The most distinctive residue of this site was a phenylalanine on a helix near the target's N-terminus, beside a short strand with a free edge. The target was hydroxyacylglutathione hydrolase from Pseudomonadota, possibly just one domain of it, and the binder was an 81-residue minibinder. All structures and binding effects here were computed, and none was measured.

Target: MLDSLDKFAALPGNTRVCCTHEYTLSNLKFARAVEPGNADLVHYTQRCEQLRAQGTPTLPSSIAQEKRINPFLRTRLQPVAQAAHDFNGAAVEDEIAVFAAIRQWKNEFK

Starting binder: SDDDDIDAMVAVHEDENGNLKIYALILDDVDGEPVVAFAEFTAPNADRVTARVRDDDDRAYRLTLEFDGGVISASVERLPN

Predicted structure:
Amino acid sequence: MLDSLDKFAALPGNTRVCCTHEYTLSNLKFARAVEPGNADLVHYTQRCEQLRAQGTPTLPSSIAQEKRINPFLRTRLQPVAQAAHDFNGAAVEDEIAVFAAIRQWKNEFK
Amino acid sequence: SDDDDIDAMVAVHEDENGNLKIYALILDDVDGEPVVAFAEFTAPNADRVTARVRDDDDRAYRLTLEFDGGVISASVERLPN
Repeated sequence: MLDSLDKFAALPGNTRVCCTHEYTLSNLKFARAVEPGNADLVHYTQRCEQLRAQGTPTLPSSIAQEKRINPFLRTRLQPVAQAAHDFNGAAVEDEIAVFAAIRQWKNEFK
Repeated sequence: SDDDDIDAMVAVHEDENGNLKIYALILDDVDGEPVVAFAEFTAPNADRVTARVRDDDDRAYRLTLEFDGGVISASVERLPN
């Protein structure tokens, strides 16, 4: 599990990334719930909302961008680990427990 | 619960030979257990690419990529082995 996450995160930062189901705004709303103080995430969400309102496709993502905003790639960082702990009691130093908490949170998120 | 709960992130670039290099990270939840699968493969440059991906515990997924005017659409479904 963690090895697979690390392999993906180690790709060159300018590598183009897409997500399944074209749910980028929905994914950003979830990410904002996990990390409300992430300024990169706030600014990226605002740009995507503006493009969506104009009927313009959302901007292409990249490895570097996802590492700044995607909670599933940030589970080792204190803000995300703390949010996972607050959600279901996951130990902040247990990367697997943190990831599992974030996964469960997203399954319940609407 | 359903295939709609499976997320994937797909990284793509074109190699020196004009083929697509594809890296897929699949995020799933099976019976409350988080599952992460990673695949790296090369495919001919085509409008649609389908690949089978396995995690370390032999869970299998079908990844489908469609390319239309520079837009990449990805879908994923769980396979029974």

At the start, the binder's first strand made backbone hydrogen bonds with target Arg16, Cys18 and Thr20. Binder Met9, Ala11, Leu25 and Phe38 surrounded that phenylalanine, target Phe8. Each variant was built on the best design so far, called the template. Residues below are the binder's unless marked as the target's.

## Variant 1: positions 11 and 72

Glycine in place of Ala11, with methionine in place of Ile72, was predicted to make the binder bind better. Gly11 only grazed target Phe8, which alanine had packed against. Met72 kept isoleucine's contacts with target Arg16 and Cys18 and added Val17 and Pro60. That longer, flexible reach may explain the gain, although the swaps were not tested separately. Both entered the template.

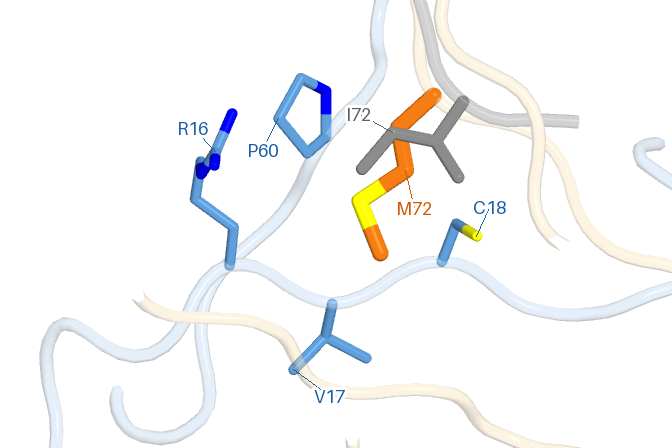
Methionine in place of Ile72 beside target Arg16, Val17, Cys18 and Pro60, with the old side chain gray, the new one orange and target residues blue. Dashes in these pictures mark polar contacts in a single prediction; a bond that most other predictions lack is treated as absent in the text.

## Variant 2: positions 8 and 23

With glutamine in place of Ala8 and methionine in place of Tyr23, the modelled interface was far worse than the template's. Gln8 packed on target Thr20 but kept only one of alanine's two hydrogen bonds to it. Met23 added target Lys7 and Phe8 to its Leu11 contact, while Phe38 lost Phe8, so the new packing may have come at a neighbour's expense.

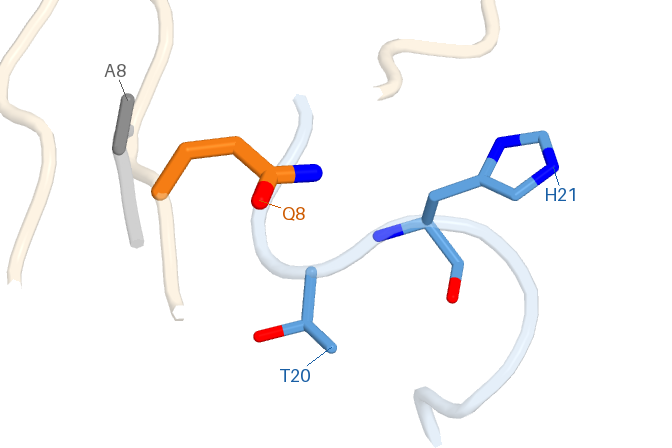
Glutamine in place of Ala8, with target Thr20 and His21.

## Variant 3: positions 8 and 72

One would expect valine in place of Ala8, plus glutamine in place of Met72, to bind more weakly than the template. Neither new residue held a steady contact. Both hydrogen bonds from position 8 to target Thr20 vanished, along with methionine's packing, and either loss could have been responsible.

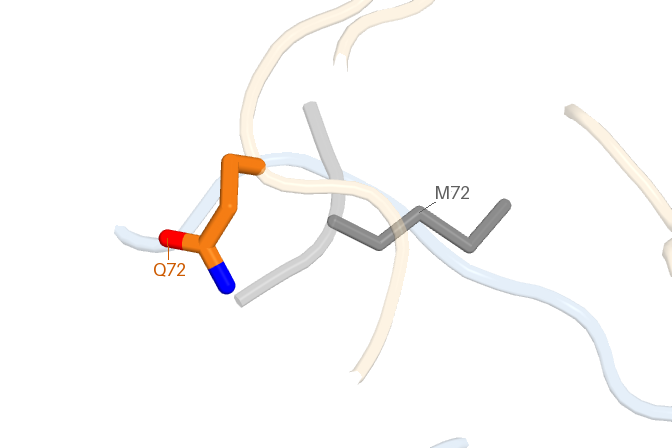
Glutamine in place of Met72, with the old binder laid onto the new pose and no target residue close enough to draw.

## Variant 4: positions 8 and 37

Proline in place of Ala8 and tyrosine in place of Ala37 made predicted binding worse. Proline has no backbone NH to donate, which fits the loss of hydrogen bonding to target Thr20. Tyr37, for all its size, merely brushed target Ser4, as alanine had.

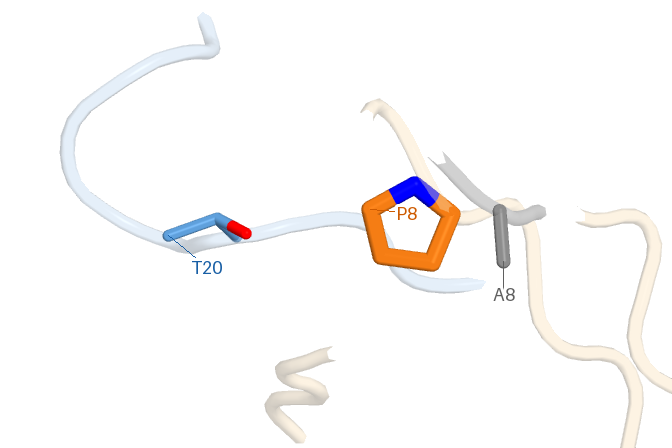
Proline in place of Ala8, with target Thr20.

## Variant 5: positions 13 and 71

With arginine in place of His13 and alanine in place of Val71, the modelled interface was better than the template's. At the end of the first strand, histidine had hardly reached target Thr15. The longer arginine, rich in hydrogen-bond donors, packed on target Pro12 and Thr15 and bonded to Asn14 and Thr15. Ala71 kept valine's contact with target Pro57, so arginine seemed the likelier contributor. Both were carried forward.

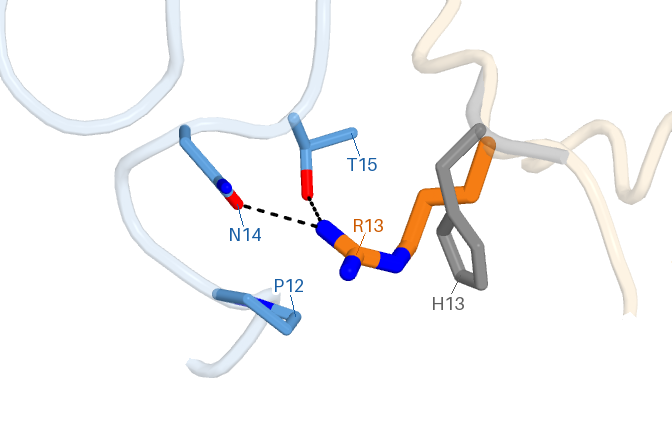
Arginine in place of His13, with target Pro12, Asn14 and Thr15.

## Variant 6: positions 9 and 11

Phenylalanine in place of Met9 and tyrosine in place of Gly11 would be expected to bind far more weakly. No reliable bound arrangement emerged. Met9 had packed against target Phe8, Cys19 and Leu73, with Gly11 on the same face of the strand, and two rigid rings there probably needed more room than the site offered.

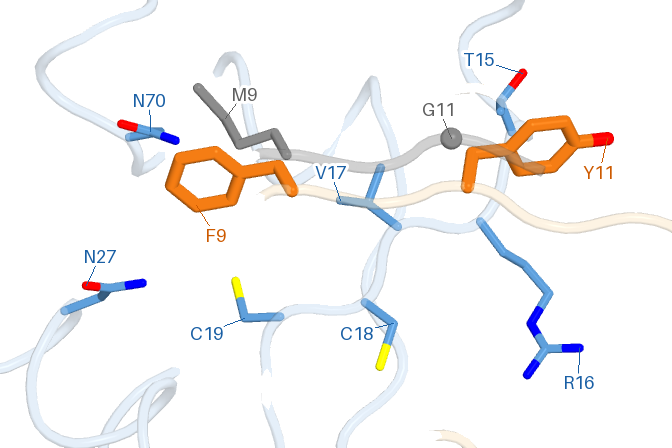
Phenylalanine in place of Met9 and tyrosine in place of Gly11, with target residues including Thr15 through Cys19.

## Variant 7: positions 25, 67 and 71

Phenylalanine in place of Leu25, methionine in place of Phe67 and glycine in place of Ala71 made predicted binding far worse. Phe25 still met target Ser4 and Leu5 but lost Phe8, and Val36 came away from target Leu5 and Phe99, suggesting disrupted packing against the helices. Gly71 also gave up target Pro57, and position 67 lost its faint touch on target Arg16.

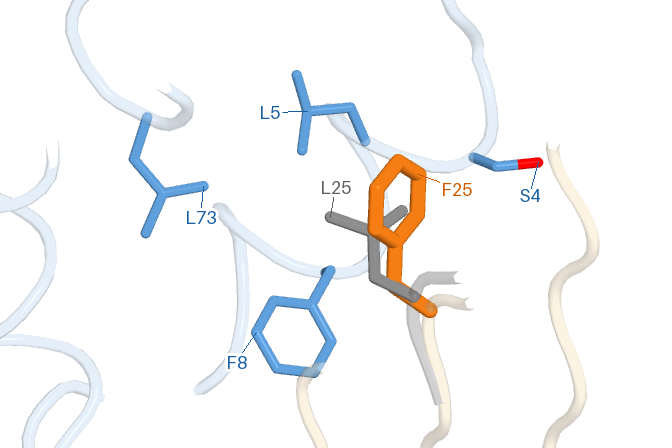
Phenylalanine in place of Leu25, with target Ser4, Leu5, Phe8 and Leu73.

## Variant 8: positions 11 and 72

With phenylalanine in place of Gly11 and tyrosine in place of Met72, the computed interface was far worse. The binder could not be placed with confidence. Both positions had lain against target Val17, so either ring might have obstructed the strand pairing.

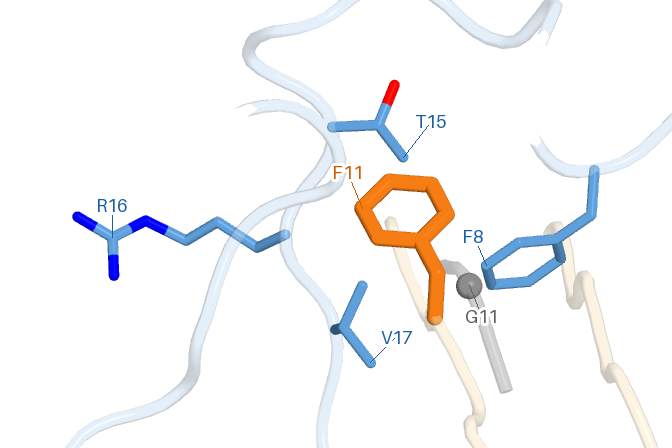
Phenylalanine in place of Gly11, with target Phe8, Thr15, Arg16 and Val17.

## Variant 9: positions 10 and 23

One would expect weaker binding from glutamine in place of Val10 and histidine in place of Tyr23. Gln10 kept the backbone bond to target Cys18, and His23 still packed on target Leu11. Some hydrogen bonds shifted elsewhere, including a lost one from Arg13 to target Thr15, but the contacts gave no clear explanation.

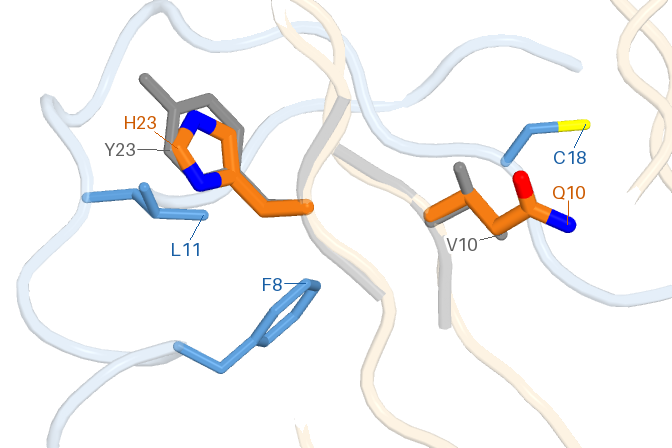
Glutamine in place of Val10 and histidine in place of Tyr23, with target Phe8, Leu11 and Cys18.

## Variant 10: positions 8 and 72

Isoleucine in place of Ala8 and glutamate in place of Met72 were predicted to make the binder bind worse. Glu72 formed a salt bridge with target Arg16 and kept Cys18 and Pro60, though not Val17. Ile8 lost both hydrogen bonds to target Thr20, and Val76 lost its packing there. The new charge pair apparently could not make up for those losses.

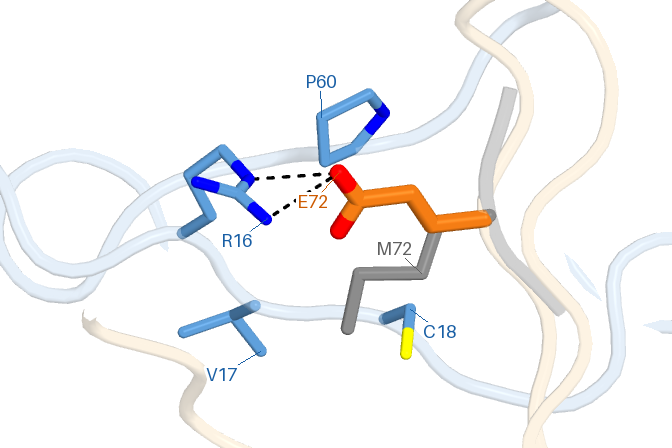
Glutamate in place of Met72, with target Arg16, Val17, Cys18 and Pro60.

## Variant 11: positions 6 and 37

With valine in place of Ile6 and isoleucine in place of Ala37, the modelled interface improved on the template's. In the loop before the first strand, the backbone bond from position 6 moved from target His21 to Thr20, and Asp5 lost its bond to target Arg103. Ile37 still only skimmed target Ser4. These changes did not obviously explain the gain. Both swaps joined the template.

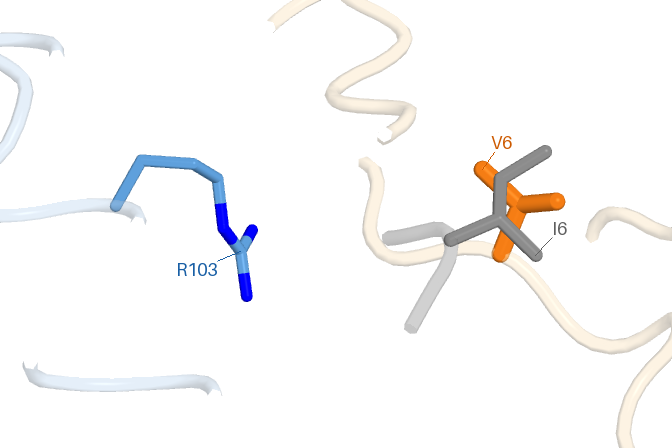
Valine in place of Ile6, with target Arg103.

## Variant 12: positions 10 and 11

Glutamate in place of Val10 and histidine in place of Gly11 would be expected to bind far more weakly. Glu10 kept its backbone bond to target Cys18, while His11 packed on target Thr15 and bonded to the backbone of Arg16. However, Val12 lost its own backbone bond to that arginine, suggesting that the histidine displaced part of the strand pairing.

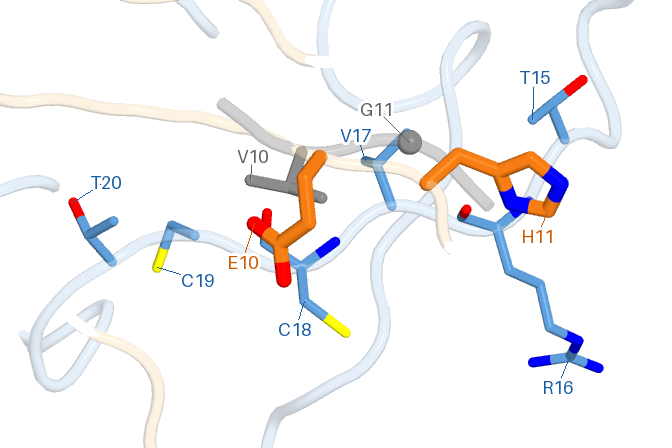
Glutamate in place of Val10 and histidine in place of Gly11, with target Thr15 through Thr20.

## Variant 13: positions 11 and 13

Valine in place of Gly11 and glutamate in place of Arg13 made predicted binding far worse, leaving no dependable model of the complex. Even branched valine may have been too bulky at position 11, although replacing arginine's hydrogen-bond donors with an acid could also account for the result.

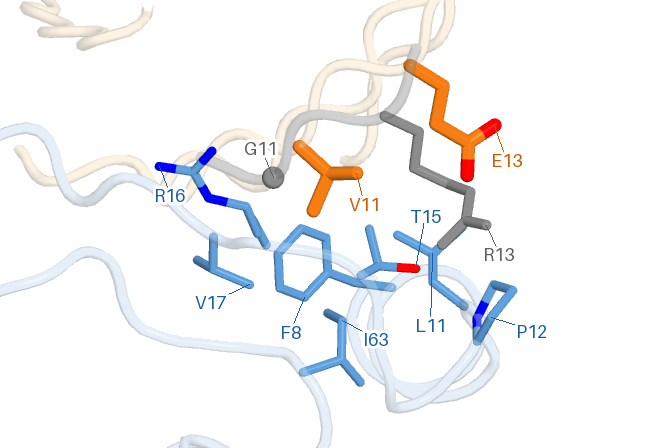
Valine in place of Gly11 and glutamate in place of Arg13, with target residues including Phe8, Pro12, Thr15 and Val17.

## Variant 14: positions 8 and 76

With leucine in place of Ala8 and alanine in place of Val76, the computed interface was worse than the template's. Leu8 kept both hydrogen bonds to target Thr20, so those bonds alone were not enough. The shorter Ala76 no longer reached that threonine, and Val6 and Asp7 lost their bonds to target Thr20 and His21, respectively.

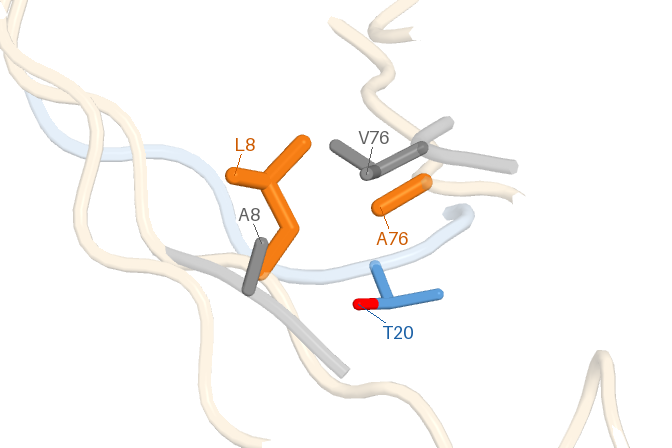
Leucine in place of Ala8 and alanine in place of Val76, with target Thr20.

## Variant 15: positions 9, 11 and 37

One would expect tighter binding from leucine in place of Met9, alanine in place of Gly11 and glycine in place of Ile37. Leu9 kept target Phe8 and traded Leu73 for Val17 and Cys19. Ala11 restored the starting methyl group against target Phe8, while Gly37 remained marginal. Snugger hydrophobic packing around that ring was a plausible cause, though no swap was isolated. All three were kept.

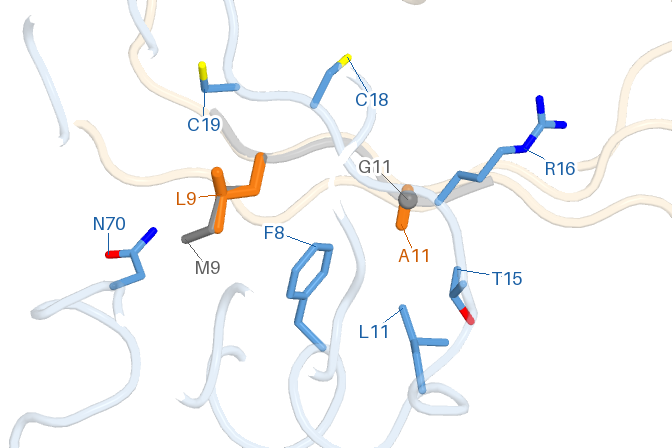
Leucine in place of Met9 and alanine in place of Gly11, with target residues including Phe8, Arg16 and Cys19.

## Variant 16: positions 37 and 74

Histidine in place of Gly37 and valine in place of Ala74 were predicted to make binding far worse. His37 hardly met target Ser4, just like glycine. Val74 gained packing on target Cys18, Cys19 and Thr20 but lost alanine's backbone bond to His21, and Arg13 lost target Pro12 and Asn14. The extra bulk may have pushed the sheet out of position.

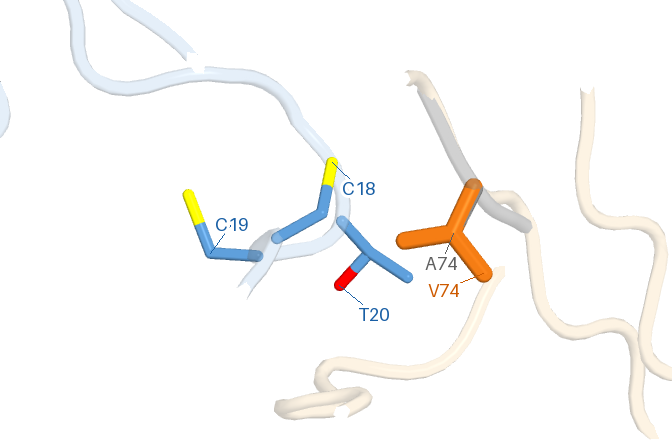
Valine in place of Ala74, with target Cys18, Cys19 and Thr20.

## What this target wants

The best design was variant 15, predicted to bind far better than the start and modelled with a confident interface. It differed from the start by Val6, Leu9, Arg13, Gly37, Ala71 and Met72.

Final binder: SDDDDVDALVAVREDENGNLKIYALILDDVDGEPVVGFAEFTAPNADRVTARVRDDDDRAYRLTLEFDGGAMSASVERLPN

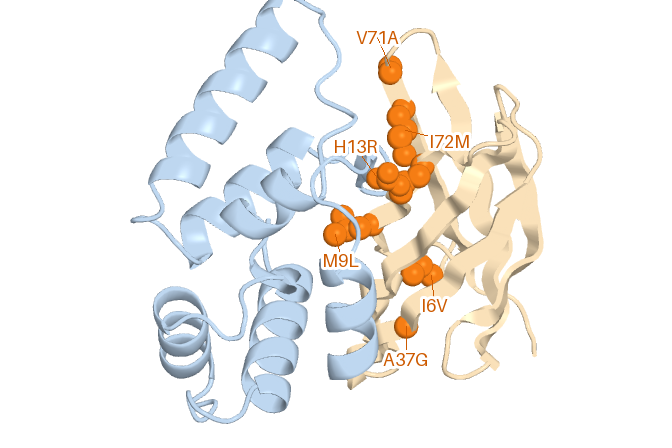
The final complex, with the target pale blue, the binder pale orange and side chains that differ from the start as orange spheres.

The predictions favored a strand whose backbone paired with target Thr20, Cys18 and Arg16 through binder positions 8, 10 and 12. They preferred alanine at 8, leucine at 9, alanine or glycine at 11, and arginine at 13. On the sixth strand, they favored flexible, hydrophobic Met72, small Ala74, and Val76 against target Thr20.

Against the target's helices, the favored design kept hydrophobic Leu25 and Phe38 on target Phe8, and Leu27, Pro34 and Val36 on target Phe99. Asp7 supplied salt bridges to target Arg103 and Lys106. Of these binder residues, only Leu25 was ever swapped.

The predictions argued most consistently against anything larger than alanine at 8 or 11, although every such swap came with another. They also disfavored variants that gained side-chain contacts while giving up backbone hydrogen bonds between the two proteins.